Designing a minibinder against a Thermococcus flavodoxin-like protein

The target is a flavodoxin-like domain-containing protein from Thermococcus, possibly one domain of a longer chain. The site consists almost entirely of loops bearing aromatic, aliphatic and charged side chains.

Target sequence: MKACVIYATRRGSTKRVAEVIAEELKRMNVEVRLMDVNENPPVEDCDLLILGAPVYYERPLPEIRRFIEFHNGLRGKKVALFILCIAEKFGNAGRCYTERRYLRLMVEPIAGEVVAQKVFEGWIFKENPKTIEEARDWARRLFRLLRREKT

Starting binder, 93 residues: GVIERLNRVFEKLKEEFPLVEDEFYDKQKEKILNNYSLEEIEGFVKLMEDFLKHPINQPAESPEEKKRYDQQLMEQAFSELPELTEEARRARQ

This is the structural model for those sequences.
């Protein structure tokens, strides 16, 4: 059972969340490959692909969409998606009002099965401890998904 | 000096995020100068210098979108600085 965590990043916050997810899955004895999308990671041996990107200028970084398209939409694969975006200062409880739109831009090219989607609150300078704990919790949910698959 | 580096960081922020109003930047710089020690200001400068090393490199689709996003980004960045000062003081104790 192998999870492949693949991320695009510019300033490191998405990489940090990807690392937290990978480490939590490893603590639960999942074999994990963690790679930057620009390293062109292989996907053939992945039971679950976990793809992450930050949102800039109302779009996830395009490297993740290009990666999906390069791999024929990840046909036959189970895919989990996450994004990081900064919250609007007026108390937007959903982080970004358009989070459905941003996730759709990542979902649209996928021919495989999208099994999970998550929006995390990003940060600029101060790592957000709520985001880190949410990432751990989401990894545990992904583990239960992988465990159910094997049984 | 630290103040000269702070001025240079704000000039670079205006260059990278030019649609954020100069009044916003001027207000933030005044808050920093009026409320923090030179050591704390140096800490902020180092963070902002590191931030500026990693440009987004993704164009906005319109000037209105760029202005809106850049404003939100700068507001988030400067809202985080006070929290870091308090956290950094405790971490060094």
């Amino acid at each position: 059972m192998k999870a492949c965590v693949i991320y695009a990043t510019r300033r490191g916050s998405t990489k940090r969340v990807a690392e937290v997810i990978a480490e939590e899955l490893k603590r639960m004895n999942v074999e994990v490959r963690l790679m930057d999308v620009n390293e062109n990671p292989p996907v053939e041996d992945c039971d679950l692909l976990i793809l992450g990107a930050p949102v800039y200028y109302e779009r996830p970084l395009p490297e993740i969409r290009r990666f999906i398209e390069f791999h024929n939409g990840l046909r036959g694969k189970k895919v989990a998606l996450f994004i990081l975006c900064i919250a609007e200062k007026f108390g937007n409880a959903g982080r970004c009002y358009t989070e459905r739109r941003y996730l759709r831009l990542m979902v649209e090219p996928i021919a495989g099965e999208v099994v999970a989607q998550k929006v995390f609150e990003g940060w600029i300078f101060k790592e957000n401890p709520k985001t880190i704990e949410e990432a751990r919790d989401w990894a545990r949910r992904l583990f239960r998904l992988l465990r159910r698959e094997k049984t | 000096g630290v103040i000269e580096r702070l001025n240079r960081v704000f000039e670079k922020l205006k260059e990278e995020f030019p649609l954020v109003e100069d009044e916003f930047y001027d207000k933030q710089k005044e808050k920093i100068l009026n409320n923090y020690s030179l050591e704390e200001i140096e800490g902020f400068v180092k963070l902002m210098e590191d931030f500026l090393k990693h440009p987004i490199n993704q164009p906005a689709e319109s000037p209105e979108e760029k202005k809106r996003y850049d404003q939100q980004l700068m507001e988030q960045a400067f809202s985080e600085l006070p929290e870091l000062t308090e956290e950094a003081r405790r971490a060094r104790q």

The binder meets the site through helix 3, helix 4 and the loop between them. All structures and outcomes here come from a model and are plausible but untested predictions. Each step makes mutations in the template, the best design so far, and is judged against it.

1. What does E65I do? Binder E65, in helix 4, lies against target Y57 and E58. Prediction: the design ranks better and becomes the template. Isoleucine touches the same residues, probably keeping the packing while removing repulsion between the glutamates. Binder E87 also gains a salt bridge to target K126.

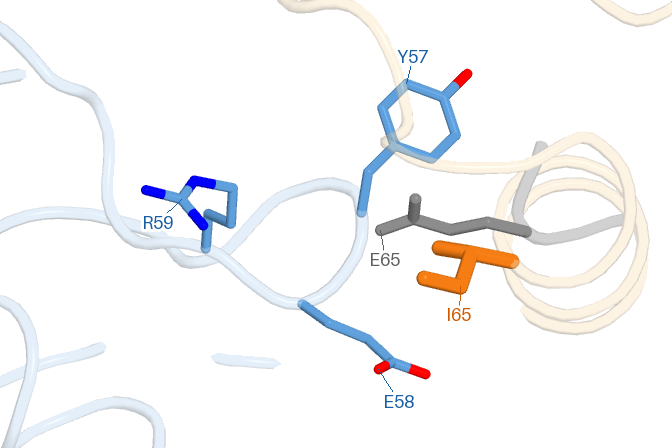
E65I near target Y57, E58 and R59, with the old side chain gray, the new one orange and target residues blue. Dashes in these pictures mark polar contacts in a single prediction; the discussion ignores those that don't recur across predictions.

2. How does E80Q fare? In helix 4, E80 contacts target W123, I124 and F125 and hydrogen-bonds to the backbone from I124 to K126. Prediction: the rank is about the same, so the template stays. Glutamine keeps only the F125 contact, suggesting those hydrogen bonds are dispensable here.

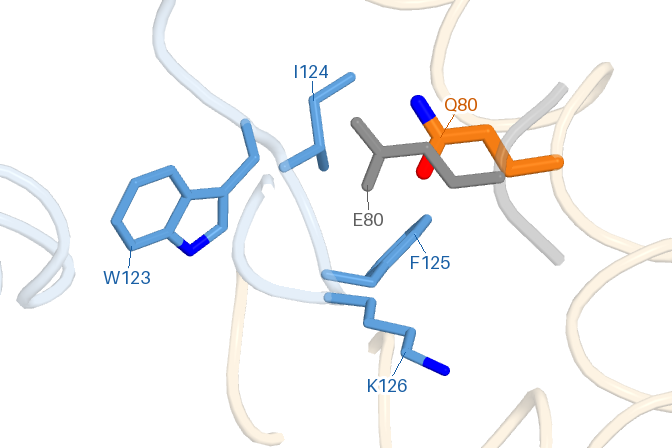
E80Q beside target W123, I124, F125 and K126.

3. What follows from E80F, E83I and E87V? Along helix 4, E80 holds the target's W123–K126 loop, E83 touches target K126, and E87 forms a salt bridge with it. Prediction: the variant ranks far worse, and the model cannot place it reliably. Stripping acids from around a lysine may be responsible, but no mutation can be singled out.

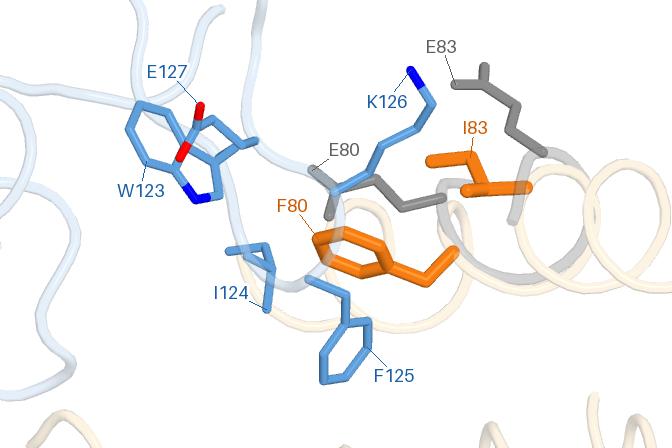
E80F and E83I laid onto the earlier pose, near target W123 through E127.

4. What about N57Q, I65Y and K66E? Loop residue N57 grazes target R10; in helix 4, I65 touches target Y57 and E58, and K66 hydrogen-bonds to that tyrosine. Prediction: this combination ranks lower. Binder Q57 reaches target Y57 and binder Y65 hydrogen-bonds to target E58, but E66 hardly meets the tyrosine. Binder E61 loses its salt bridge to target R59, so the cost may be shared.

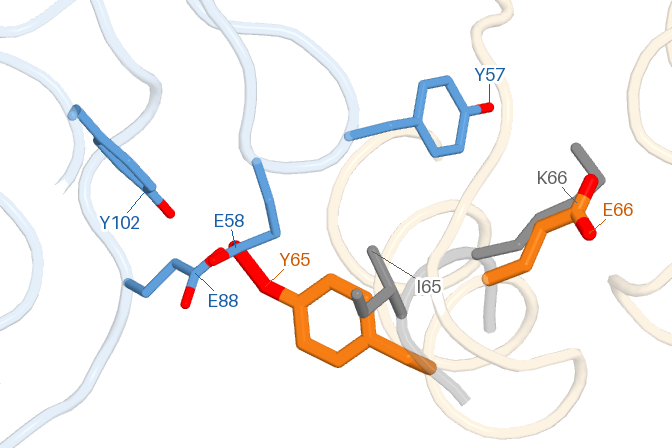
I65Y and K66E with target Y57 and E58.

5. What is the effect of F51N? The helix 3 phenylalanine rests against target R11, I124 and F125. Prediction: the rank hardly moves, and the template is unchanged. N51 still touches F125, hydrogen-bonds to its backbone, and uses its own backbone to bond to R11. Polar contacts apparently can replace the ring.

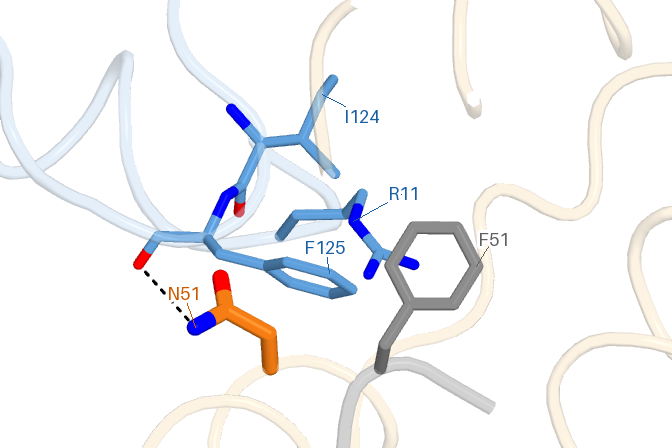
F51N among target R11, I124 and F125.

6. Where do L47I, K66W and L84S lead? L47 in helix 3 touches target F125; in helix 4, K66 hydrogen-bonds to target Y57 and L84 touches target K126. Prediction: the design ranks far lower. I47 keeps its contact, but W66 only brushes Y57 and S84 has no lasting partner. These losses may add up, along with that of binder A77 against target I124.

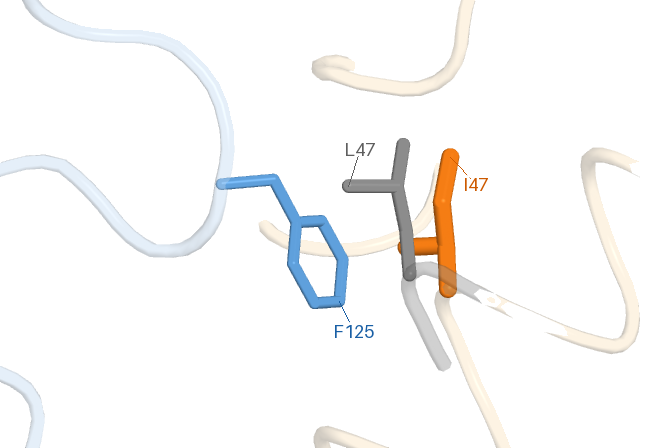
L47I next to target F125.

7. What happens with Q72N? This helix 4 glutamine leans on target A87. Prediction: it ranks far worse. The shorter amide hydrogen-bonds to the A87 backbone, while binder I56 and Q58 lose hydrogen bonds to target R10, Y56 and R59. Making the new bond may pull the binder's loop out of position.

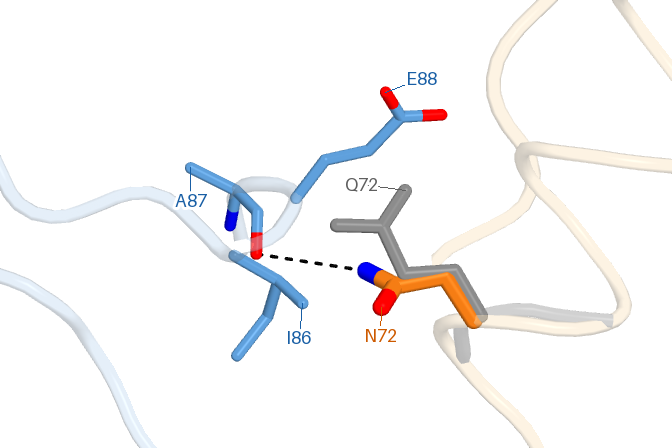
Q72N near target I86, A87 and E88, with the old binder laid onto the new pose.

8. How do K66E, Q72L and L84V compare? These helix 4 residues contact target Y57, A87 and K126, respectively. Prediction: the variant ranks about level and is not kept. E66 and V84 largely let go, while L72 settles against target I86 and E88. New hydrophobic packing may offset the losses, or those contacts may matter little.

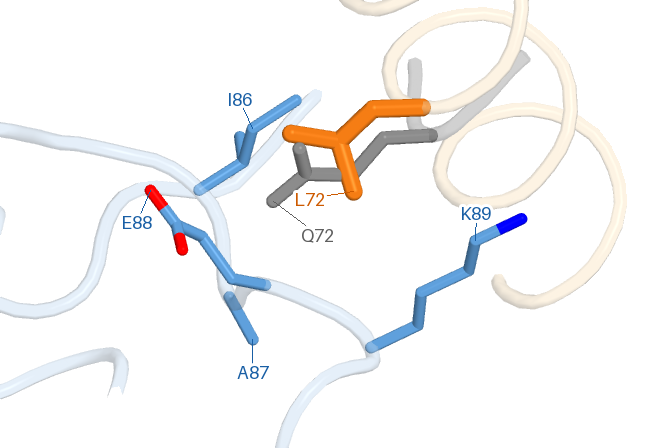
Q72L beside target I86 through K89.

9. What comes of F51Y, H54Y and S79D? F51 touches target R11, I124 and F125, loop residue H54 touches R11, and S79 in helix 4 has no stable partner. Prediction: the set ranks worse. Y51 and Y54 hydrogen-bond to R11, and D79 pairs with target K89. Binder Y69 loses target I86, but the contacts give no clear explanation.

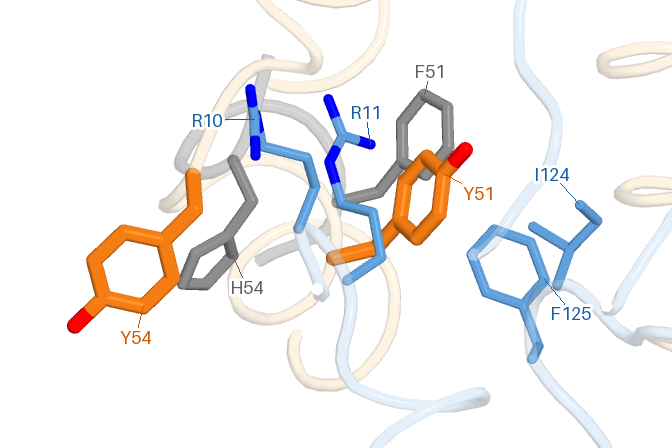
F51Y and H54Y with target R10, R11, I124 and F125.

10. What do Q58K, S79N and E87Q do? Loop residue Q58 hydrogen-bonds to the backbone of target Y56 and R59 and touches L61; S79 is free, and E87 pairs with target K126. Prediction: together they rank lower. K58 only lies against target Y57, while N79 and Q87 skim target K89 and K126. A lysine near the target's arginines may be unfavorable, though it is not tested alone.

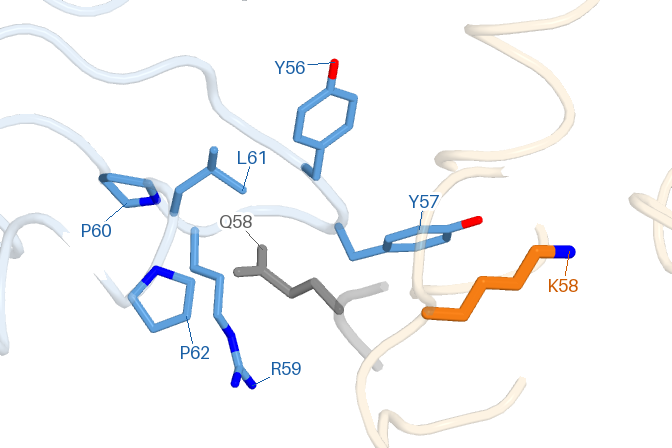
Q58K near target Y56, Y57, R59 and L61.

11. And Q58I? It replaces the same glutamine, which bonds to the backbone of target Y56 and R59. Prediction: there is no real change in rank, and the template stands. Isoleucine nestles against target Y57 and L61, so nonpolar contact seems able to substitute for the hydrogen bonds.

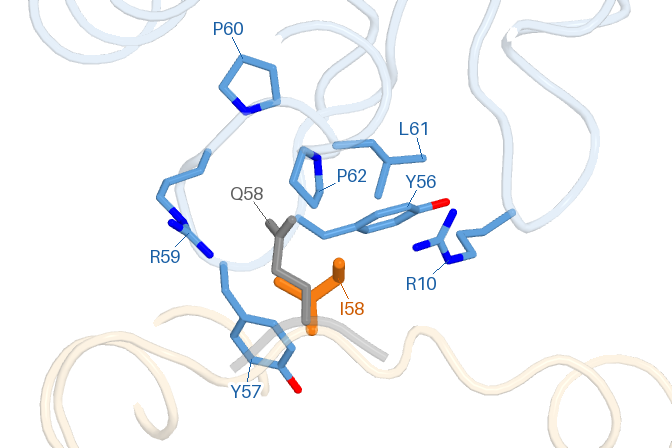
Q58I near target Y56, Y57, R59 and L61.

12. What does E87R bring? Binder E87 forms a salt bridge with target K126. Prediction: it ranks much the same and is set aside. Arginine puts like charges together, but binder E83 takes over the salt bridge, which probably cushions the reversal.

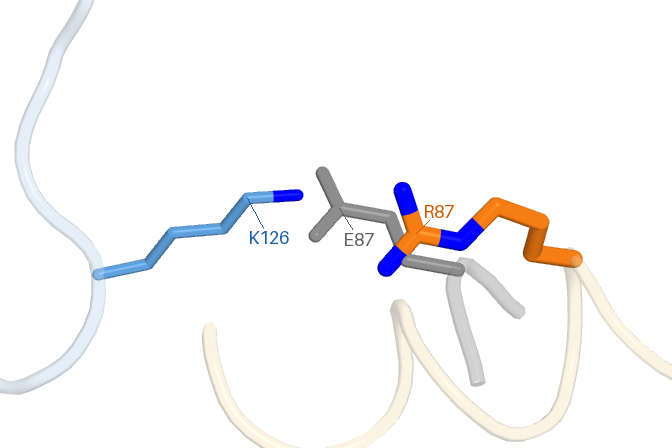
E87R by target K126, with the old binder laid onto the new pose.

13. How do F51A, Y69E and E75A fare? F51 touches target R11, I124 and F125; in helix 4, Y69 lies against target Y56, Y57 and I86, and E75 grazes target K89. Prediction: the design ranks far lower. The binder shifts, A51 loses I124, and A75 makes no lasting contact. E69 bonds to the Y57 backbone but gives up Y56 and I86 and brings negative charge near target E58, making it a plausible, unproven cause.

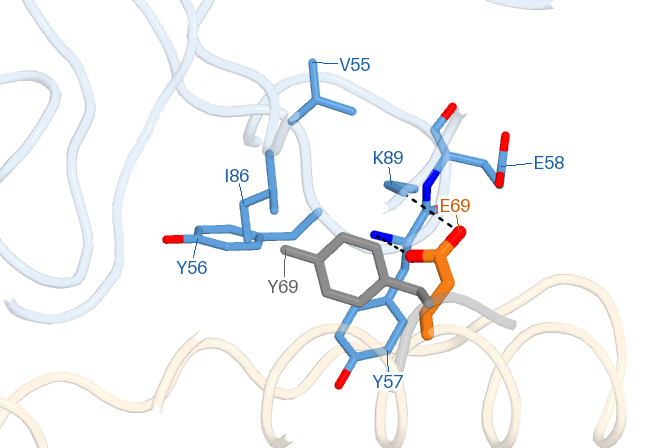
Y69E among target V55, Y56, Y57, E58 and I86.

14. What results from M48Q, D70N and A77M? M48 in helix 3 brushes target F125; in helix 4, D70 hydrogen-bonds to target Y57 and A77 sits against target I124 and F125. Prediction: this variant ranks far worse. Q48 stays marginal, N70 loses the hydrogen bond, and M77 keeps only F125. The lost bond or extra bulk at 77 could be responsible.

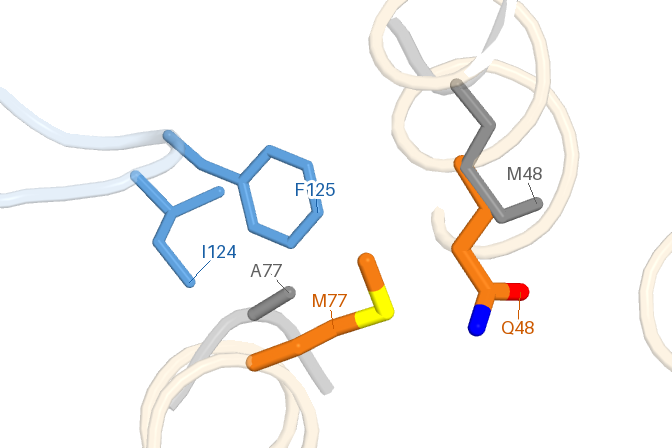
A77M and M48Q beside target I124 and F125.

15. What about F51Y, L73M and E75R? F51 meets target R11, I124 and F125, helix 4 residue L73 meets target I86 and I124, and E75 grazes target K89. Prediction: the rank is essentially unchanged, as is the template. Y51 preserves the ring's contacts, M73 trades I86 for target Y57, and R75 has no regular partner. Similar side chains likely preserve enough packing.

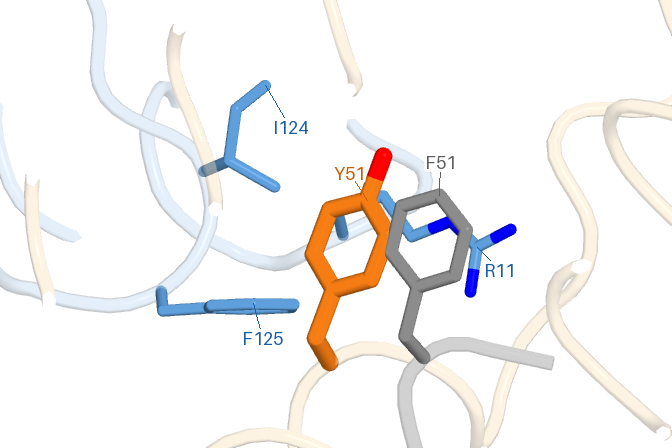
F51Y with target R11, I124 and F125.

16. What happens with E80K? E80 touches target W123 through F125 and hydrogen-bonds to that loop's backbone. Prediction: the design ranks far worse. Lysine scarcely reaches F125, and binder Q76 and L81 lose contact with the loop. Glutamine also lost contacts in step 2 without penalty, so positive charge near backbone amides and target K126 is the likelier problem.

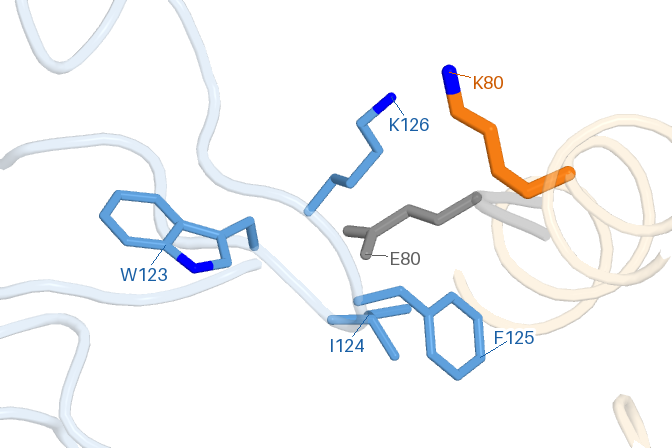
E80K facing target W123, I124, F125 and K126.

17. How does E75K compare? Binder E75 makes only glancing contact with target K89. Prediction: it ranks alongside the template and does not replace it. Lysine finds no consistent partner, suggesting that this position is peripheral.

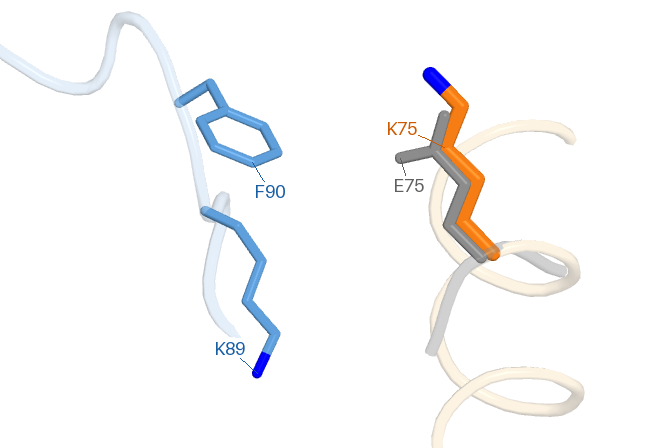
E75K near target K89 and F90.

18. What follows from M48L, H54N and Q58E? M48 brushes target F125, H54 touches target R11, and Q58 contacts target L61 and the backbone of Y56 and R59. Prediction: the design ranks higher and becomes the template. L48 remains marginal, and N54 hydrogen-bonds with target R10 and R11. Binder E58 forms a salt bridge with R10 and rests against target Y56, Y57 and L61. Polar pairing with the arginine loop probably helps, but the credit cannot be divided.

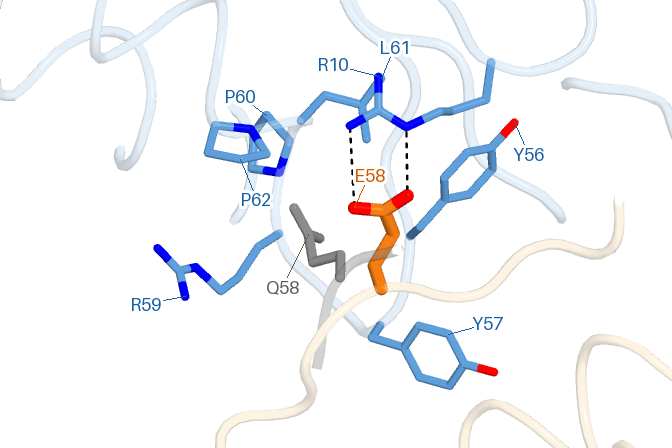
Q58E with target R10, Y56, Y57 and L61.

The best design carries M48L, H54N, Q58E and E65I. It ranks far better than the start, and its predicted interface is confident.

Final sequence: GVIERLNRVFEKLKEEFPLVEDEFYDKQKEKILNNYSLEEIEGFVKLLEDFLKNPINEPAESPEIKKRYDQQLMEQAFSELPELTEEARRARQ

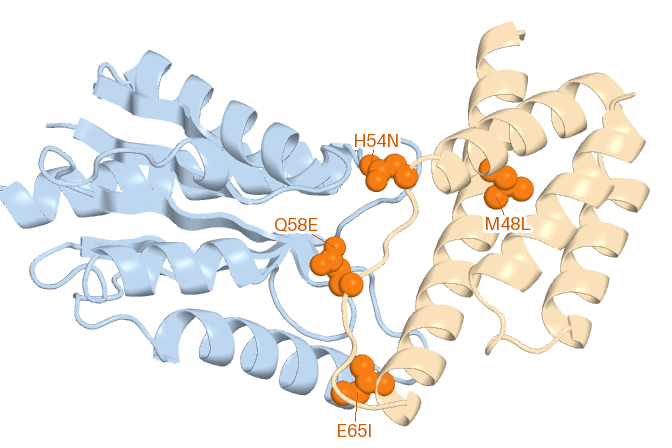
The final complex, with the target pale blue, the binder pale orange and side chains that differ from the start as orange spheres.

Around target Y56, Y57 and E58, the predictions favor isoleucine over glutamate at binder position 65, the only improvement traced to a single mutation. They also support keeping binder Y69 and D70, although these changed only in groups. Facing target R10 and R11, they favor binder N54 and E58, introduced together, while binder E61 pairs with target R59.

Against target I124 and F125, the favored design places nonpolar L47, L73, A77 and L81. Binder position 80 accepts glutamate or glutamine, and an acid at 83 or 87 can partner target K126. Positions 51 and 75 appear tolerant.

The predictions argue against lysine at binder position 80 and asparagine at 72. Less firmly, they discourage lysine at 58, glutamate at 69, bulk at 77, and replacing the acids at 80, 83 and 87 together with hydrophobic residues.